Biochemist: The target is a DUF3823 domain-containing protein from Bacteroides: MKLKYLFAMLLTLSMFSCEIDNFDAPSNQFNGRFTYNGESLQLRGTGGDGDNILYAIQKGSEYENSGTIPLYVNSDGEFNSLMYDGHYQIVLRQDRGPWVPMKDTIEVDIQGAQTLDIEVTPYYMLRNSSISFNNNVITVSTEVDQIVEDAEIDKLTLFVSSTMFVDNVAKIAEYSCSDAQVGTNEFSYDISDNAETNNAKFLYARVGLKAKASNDYIFSEVVQLR

The starting binder is a nanobody: EVQLLESGGGEVQPGGSLRLSCAASGFTFDDYFMSWYRQAPGKQREWVSTILYNGDAYYAESVKGRFTISRDNAKNTLYLQMSSLRAEDTAVYYCATGDWFDFDFNDPDAQDYWGQGTLVTVKP

Backbone model:
């Protein structure tokens, strides 16, 4: 494990190495969320290596490690991290996110608790989504709100999982709308022949939209179906 | 296919200057960090400098104040302006890039793509 990742995840490791020692854990809460016009975005949460979309780089130290510190983003578009005091440059991965790539970076000075919301311009937002489940039929209604004028829809997809962590990766089934459009979309799927959903005690769903210009979906809120 | 092609190496007297270039193709250059590494005879490959997609730069302590990294995103080209060159700067210089997921500029294994290298020799 690389040393700088050790420092970024130090909270739990300092508890294990507590002998004792004079080793200071990071203590500054650094929290925030992705927003558009003050609204939180529903995203695929980030997890281990390869999934991260948000990073900090510590600046101004003549002898500190160089590289990126991942900031883990949950499905509600939030990050919650503990950081050392310092000056940081916050950067976004340019090939991820359901938004217009943001080339600007954000400088933040962390001395005590800090909150930073990251305003982005998503290609689309999903509005007034409704997902219901009756007689083995999932019915979806959602309003596709186009934010970026020349954006094009790639996919509008219902994702189903046995846990509330449902997205385009964490799923047991998916169903794409064949005629996705800006504005009102209504579609339904009979899932009676799907063995994985039949075997699951609980079902959760989200609808997600992927623009052609993006590698990522924006989502509705999670709904429990049964 | 990702391709990185360095040029601009050569011999120089101590205190002299050189400018290295790296022509890049096969990927969306504008979206990625770009780096210079170097390898002196008998030594491990070491990080020299990294430039972010927005032009902000980070430097190894040994080159701070003497080297300037830059990029021209319209030309898909990375540069390294080297000045006040010393004998210990003699090395093969490599252009590199990697997946965004890599977390440590100082780890050459974090880079997925490398150029062939260009030799810089600072005369004794």
């Amino acid at each position: 494990m690389k040393l700088k990742y050790l420092f970024a995840m130090l909270l739990t490791l300092s508890m294990f190495s507590c002998e004792i020692d004079n080793f200071d854990a990071p203590s500054n809460q650094f929290n925030g969320r992705f927003t558009y016009n003050g609204e939180s975005l529903q995203l695929r949460g980030t997890g281990g290596d390869g999934d991260n979309i948000l990073y900090a780089i510590q600046k101004g130290s003549e002898y500190e490690n160089s590289g990126t510190i991942p900031l883990y983003v949950n499905s509600d578009g939030e990050f919650n991290s503990l950081m050392y005091d310092g000056h940081y440059q916050i950067v976004l991965r340019q090939d991820r996110g359901p938004w217009v790539p943001m080339k600007d970076t954000i400088e933040v000075d962390i001395q005590g608790a800090q909150t930073l919301d990251i305003e982005v311009t998503p290609y689309y937002m999903l509005r007034n989504s409704s997902i219901s489940f009756n007689n083995n039929v999932i019915t979806v209604s959602t309003e596709v709100d186009q934010i970026v004028e020349d954006a094009e829809i790639d996919k509008l997809t219902l994702f189903v999982s046995s846990t509330m962590f449902v997205d385009n990766v964490a799923k047991i089934a998916e169903y794409s709308c064949s005629d996705a459009q800006v504005g009102t979309n209504e579609f339904s799927y009979d899932i009676s022949d799907n063995a994985e959903t039949n075997n699951a005690k609980f079902l959760y769903a989200r609808v997600g939209l992927k623009a052609k210009a993006s590698n990522d979906y924006i989502f509705s809120e999670v709904v429990q179906l049964r | 296919e990702v391709q990185l092609l360095e040029s601009g190496g050569g011999e120089v007297q101590p205190g002299g200057s050189l400018r290295l270039s790296c022509a890049a193709s096969g990927f969306t250059f504008d979206d990625y960090f770009m780096s210079w590494y170097r390898q002196a005879p008998g030594k491990q490959r070491e990080w020299v400098s990294t430039i972010l997609y927005n032009g902000d730069a980070y430097y190894a302590e040994s080159v701070k104040g003497r080297f300037t990294i830059s990029r021209d995103n319209a030309k898909n080209t990375l540069y390294l302006q080297m000045s006040s060159l010393r004998a210990e700067d003699t090395a093969v210089y490599y252009c590199a890039t990697g997946d965004w997921f890599d977390f440590d500029f100082n780890d050459p294994d974090a880079q997925d793509y490398w150029g062939q290298g260009t030799l810089v020799t600072v005369k004794p």

How does it sit?

Structural biologist: The structures are modeled, so every binding effect is a prediction rather than a measurement. With each chain numbered sequentially, the binder's CDR1 Asp31 forms a salt bridge with target Lys103. In CDR2, Tyr53 and Tyr58 hydrogen-bond to target Gln94 and Gln89, respectively. In CDR3, Phe103 and Phe105 pair backbones with the target's Ser66–Thr68 loop.

Biochemist: Will D31Y, F101P, D102G and N106G let the binder engage the target more strongly?

Structural biologist: Yes, predicted binding is stronger, making this the reference, the design that subsequent mutations build on. Tyr31 lies against target Gln94 and Asp95, while binder Asp30 takes over the salt bridge. Position 101 trades target Arg93 for Gly50, and binder Trp100 gains target Tyr55. The glycines may help CDR3 settle, but no mutation can be credited alone.

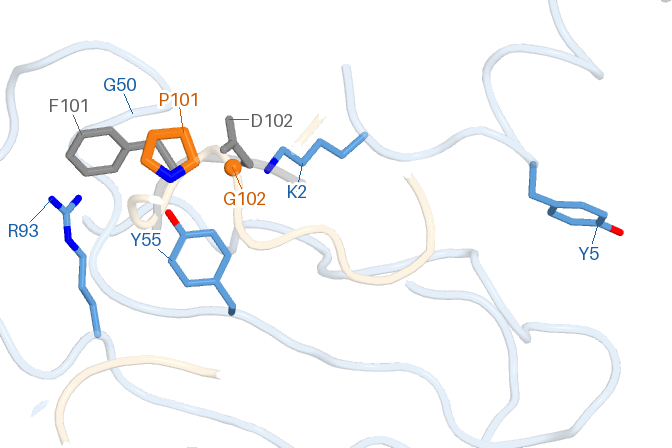
F101P and D102G near target Gly50, Tyr55 and Arg93, with old side chains gray, new ones orange and target residues blue. In every panel, a dashed line is a polar contact in that particular model; only those that persist from model to model count as bonds in the text.

Biochemist: True or false: the A110D variant and the reference bind about equally?

Structural biologist: False; it is predicted to bind better and becomes the reference. Neither residue at this CDR3 position keeps a target contact, so the effect seems indirect. The binder shifts, bringing its Tyr32 against target Asp95 and its Tyr53 against target Val91.

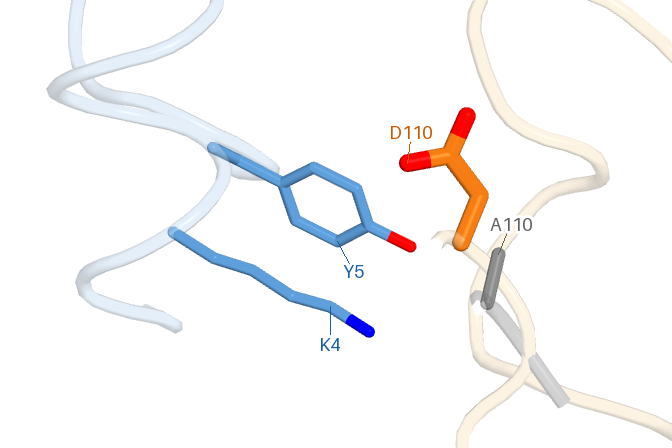
A110D, shown with target Lys4 and Tyr5.

Biochemist: Would D99Y, W100Y, F103L and D110Y be a step backward?

Structural biologist: Yes, predicted binding worsens sharply. In the reference, Trp100 spreads across target Asn52, Tyr55, Thr68 and Pro70, and binder Phe103 also meets that proline. Smaller side chains may cover this patch poorly, but the variant has no reliable pose to inspect.

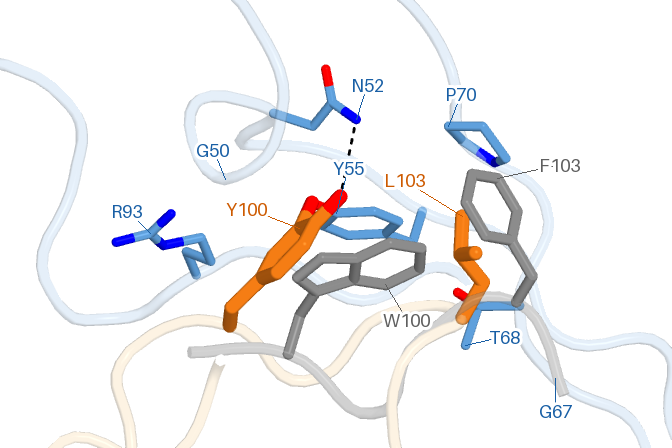
W100Y and F103L, shown with target Tyr55, Thr68 and Pro70.

Biochemist: What would you anticipate from Y31D, Y58N, D104R and Q111V?

Structural biologist: A large predicted decline. Asp31 regains its salt bridge to target Lys103, but binder Asp30 loses its own, and the tyrosine's packing against target Asp95 and Pro101 disappears. Asn58, probably too short, gives up target Ile57 and the hydrogen bond to Gln89.

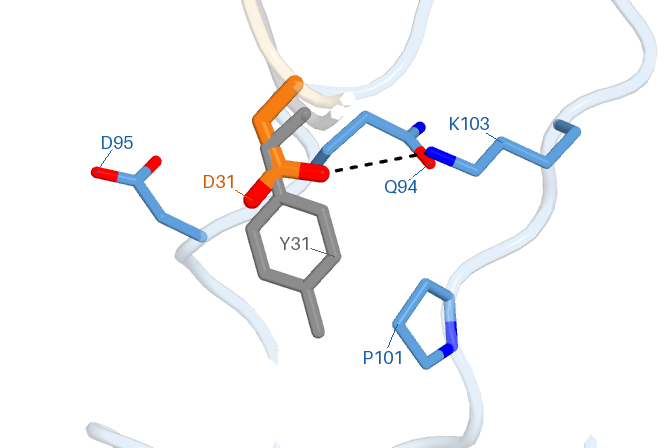
Y31D, shown with target Gln94, Asp95, Pro101 and Lys103.

Biochemist: Will Y53V, Y58W and G102N strengthen binding?

Structural biologist: No, it is predicted to be far weaker, with no dependable placement. The reference's Tyr53 hydrogen-bonds to target Gln94 and the Leu92 backbone, which valine's side chain cannot do. Tryptophan at binder position 58 may also forfeit the bond to target Gln89.

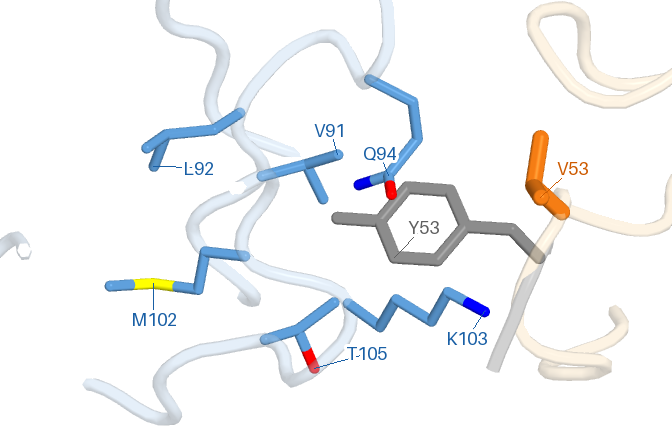
Y53V, shown with target Val91, Leu92, Gln94 and Lys103.

Biochemist: Suppose I claim that a design with D99E, D110E and D112P binds about as well as the reference.

Structural biologist: False; modeled binding is worse. Repulsion between binder Asp99 and target Asp95 may ease, but none of the new CDR3 residues holds a contact. The pose shifts, separating binder Tyr32 from target Asp95 and breaking binder Tyr53's hydrogen bond to target Gln94.

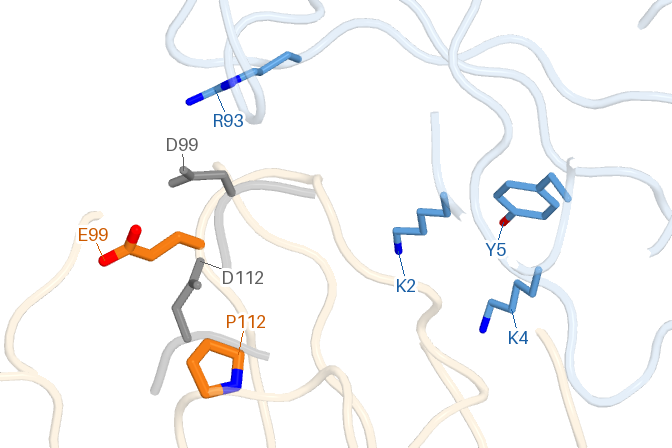
D99E and D112P, shown with target Lys4, Tyr5 and Arg93.

Biochemist: Would Y59P, D104R and Q111R set the binder back?

Structural biologist: No, this is a predicted step forward and the new reference. In CDR2, Pro59 rests against target Tyr63, whereas the old tyrosine had no lasting contact. Binder Tyr58 joins it there, while framework Trp47 and the backbone of binder Gly106 engage target Glu64. Neither arginine makes firm contact, so the broader hold on Tyr63 and Glu64 plausibly explains the combined gain.

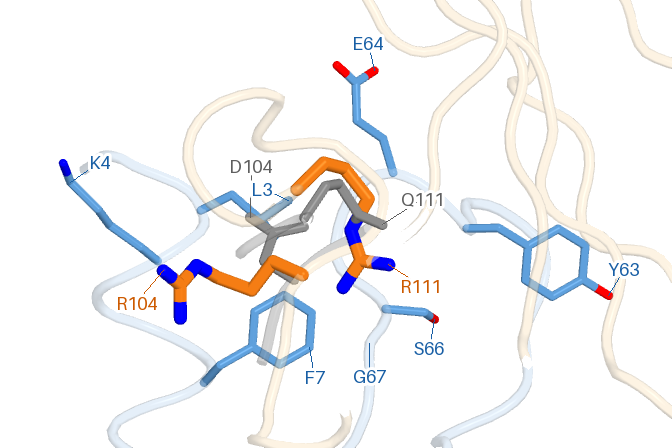
D104R and Q111R, shown with target Lys4, Phe7, Tyr63 and Glu64.

Biochemist: What do you expect from G102F?

Structural biologist: Essentially no change in predicted binding, so the reference keeps glycine. Like glycine, the phenylalanine only grazes target Thr68, and its ring apparently finds little surface to bury.

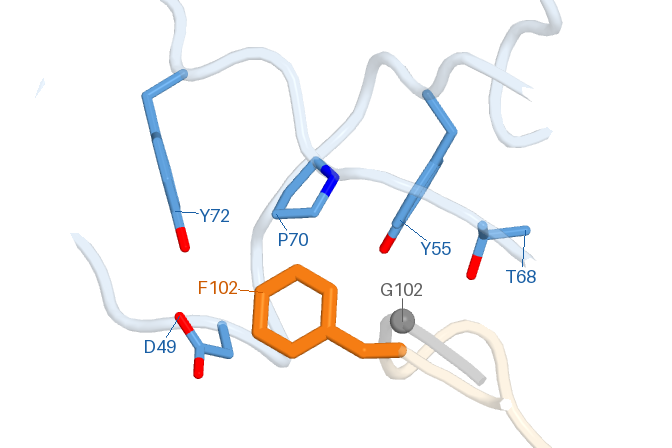
G102F, shown with target Tyr55, Thr68 and Pro70.

Biochemist: Will Y32W, F33Y, F103D and R104I give a stronger hold?

Structural biologist: No, a much weaker one is predicted. In CDR1, position 32 loses its hydrogen bond to target Asp95, and position 33 leaves target Ile57 and Thr68, although both stay aromatic. Binder Asp103 makes a backbone hydrogen bond to target Tyr5 in place of the pairing with Thr68.

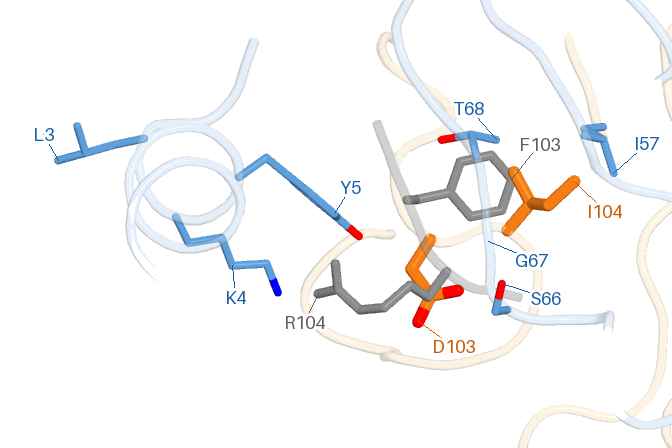
F103D and R104I, shown with target Tyr5, Ile57 and Thr68.

Biochemist: True or false: Y31S, F33L, Y58W and F103H leave binding about equal?

Structural biologist: False; computed binding is far worse. Ser31 keeps target Asp95 but loses Gln94 and Pro101, and binder Leu33 merely brushes target Thr68. Binder Trp58 still packs but lacks the hydrogen bond to target Gln89. Binder His103 preserves the backbone pairing, so the losses elsewhere may matter more.

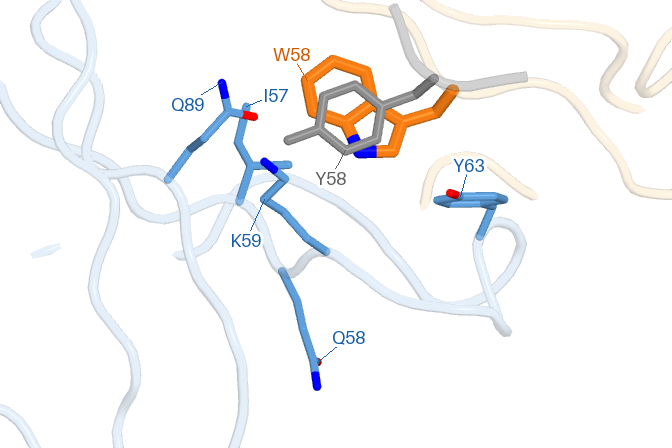
Y58W, shown with target Ile57, Tyr63 and Gln89.

Biochemist: Would Y31D, P59Y, G102D and R104F be a step backward?

Structural biologist: Yes, a large one in the predictions. The reversions remove binder Tyr31, which lay on the target's Gln94 loop, and binder Pro59, which met target Tyr63. Those losses could contribute, but the variant's pose is too uncertain to tell.

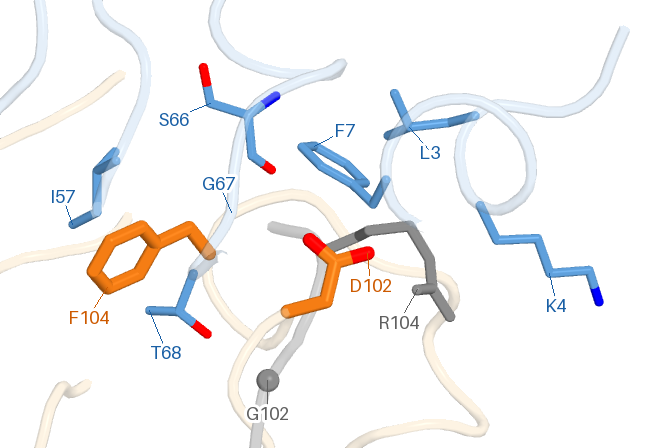
R104F and G102D overlaid on the reference pose, with target Lys4, Phe7, Ser66 and Thr68.

Biochemist: What outcome would you anticipate for F33R, L52K, W100Y and R104H?

Structural biologist: A steep predicted decline, without a trustworthy pose. The reference's Phe33 and Leu52 both cover target Ile57, and burying charges against that hydrophobic side chain is probably costly. Binder Trp100's packing against target Tyr55 and Arg93 may suffer too.

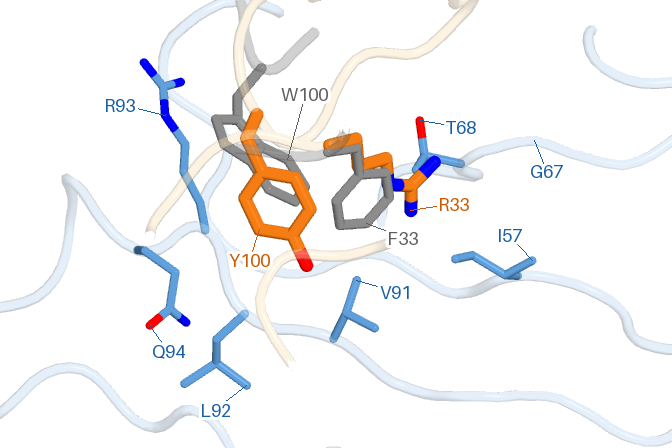
W100Y and F33R overlaid on the reference pose, with target Ile57, Thr68 and Arg93.

Biochemist: Will Y32N, F33Q and P101M make the binder engage more strongly?

Structural biologist: No, less strongly, according to the models. The CDR1 amides lose the rings' contacts with target Asp95, Ile57 and Thr68. Binder Met101, like the proline before it, only skims the surface around target Tyr55 and seems to offer little in return.

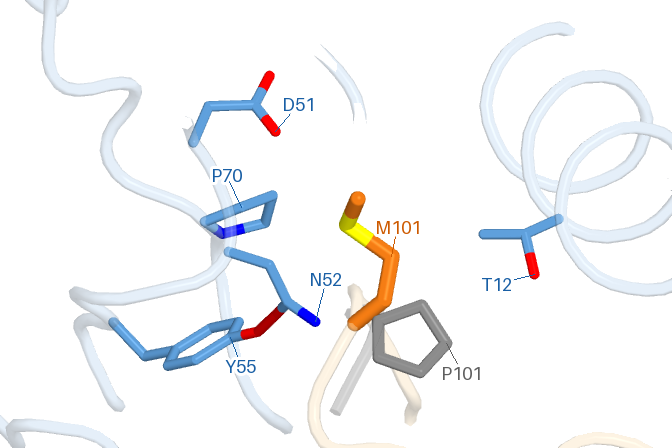
P101M near target Asp51, Asn52 and Tyr55, with the old binder overlaid on the new pose.

Biochemist: The F105T variant and the reference bind about equally. True or false?

Structural biologist: False; it is predicted to bind far worse. Phe105 lies against target Ile57, Ser66 and Gly67 and pairs backbones with Ser66, while threonine holds none of these contacts. This lone mutation suggests that the ring anchors CDR3 and keeps its backbone in place.

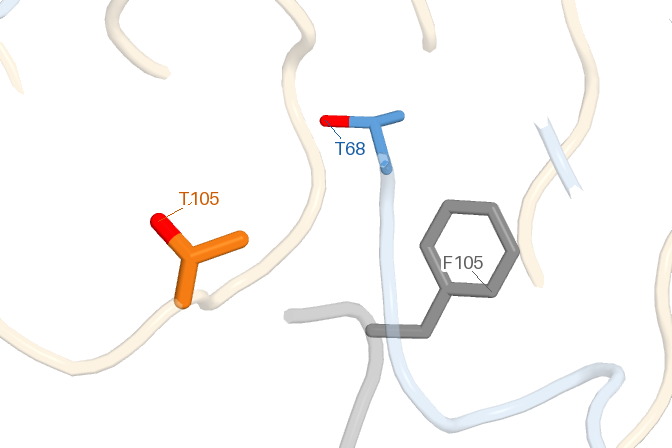
F105T with target Thr68, the old binder overlaid on the new pose.

Biochemist: Would F33W, L52F and Y58N set things back?

Structural biologist: Yes, modeled binding worsens greatly. Trp33 and Phe52 keep target Ile57 and reach Val91 and Gln89, respectively, but binder Asn58 loses the tyrosine's packing and hydrogen bond. The pose shifts, perhaps from the added bulk, and binder Phe103 loses its backbone pairing with target Thr68.

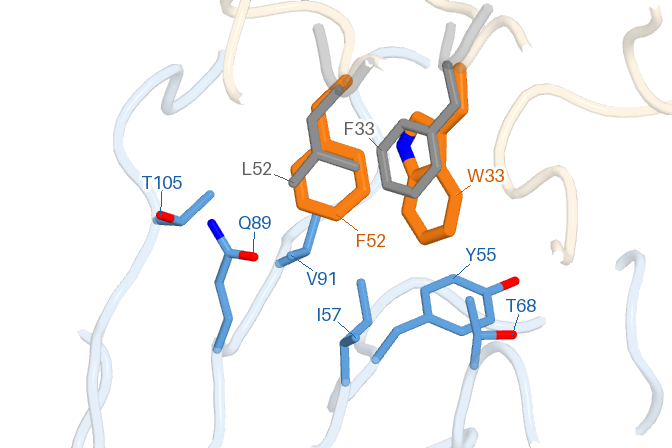
L52F and F33W, shown with target Ile57, Thr68, Gln89 and Val91.

Biochemist: What would you expect from Y31R, G102L and F105S?

Structural biologist: A large drop in predicted binding. No convincing pose emerges, so the new contacts are unknown. Serine removes the same ring as F105T, a likely contributor, and replacing binder Tyr31 may cost further packing.

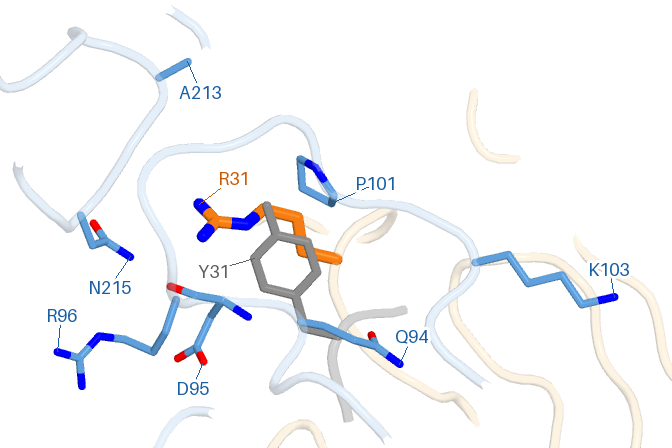
Y31R, shown with target Gln94, Asp95, Pro101 and Lys103.

Biochemist: Which design comes out best overall?

Structural biologist: The one carrying D31Y, Y59P, F101P, D102G, D104R, N106G, A110D and Q111R, which has a confidently modeled interface and is predicted to bind far better than the start: EVQLLESGGGEVQPGGSLRLSCAASGFTFDYYFMSWYRQAPGKQREWVSTILYNGDAYPAESVKGRFTISRDNAKNTLYLQMSSLRAEDTAVYYCATGDWPGFRFGDPDDRDYWGQGTLVTVKP

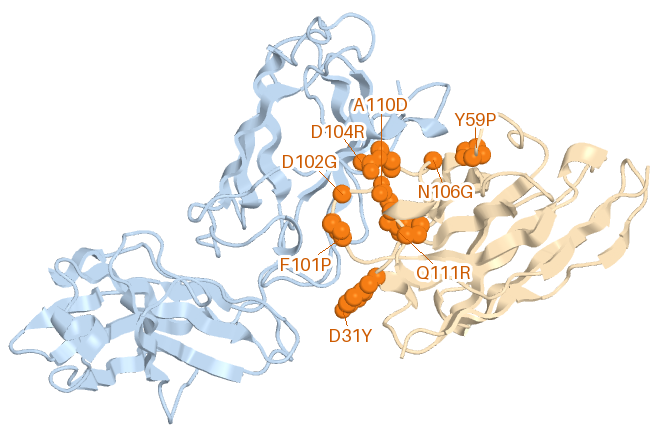
The final complex, with the target pale blue, the binder pale orange and side chains that differ from the start as orange spheres.

Biochemist: So what does this target want from a binder?

Structural biologist: The predictions favor hydrophobic cover for target Ile57 from binder Phe33, Leu52, Tyr58 and Phe105. The case for Phe105 is clearest, since the others change only alongside further mutations. Tyrosines suit the polar surroundings: binder Tyr31 supplies packing, while Tyr32, Tyr53 and Tyr58 hydrogen-bond to target Asp95, Gln94 and Gln89, respectively. Binder Asp30 offers a negative charge to target Lys103.

They also favor binder Trp100's broad ring on target Tyr55, binder Trp47 and Pro59 on target Tyr63, and a CDR3 backbone paired with target Glu64, Ser66 and Thr68. They argue against shrinking the contacting aromatics, placing charges beside target Ile57, or assuming that one ring can stand in for another.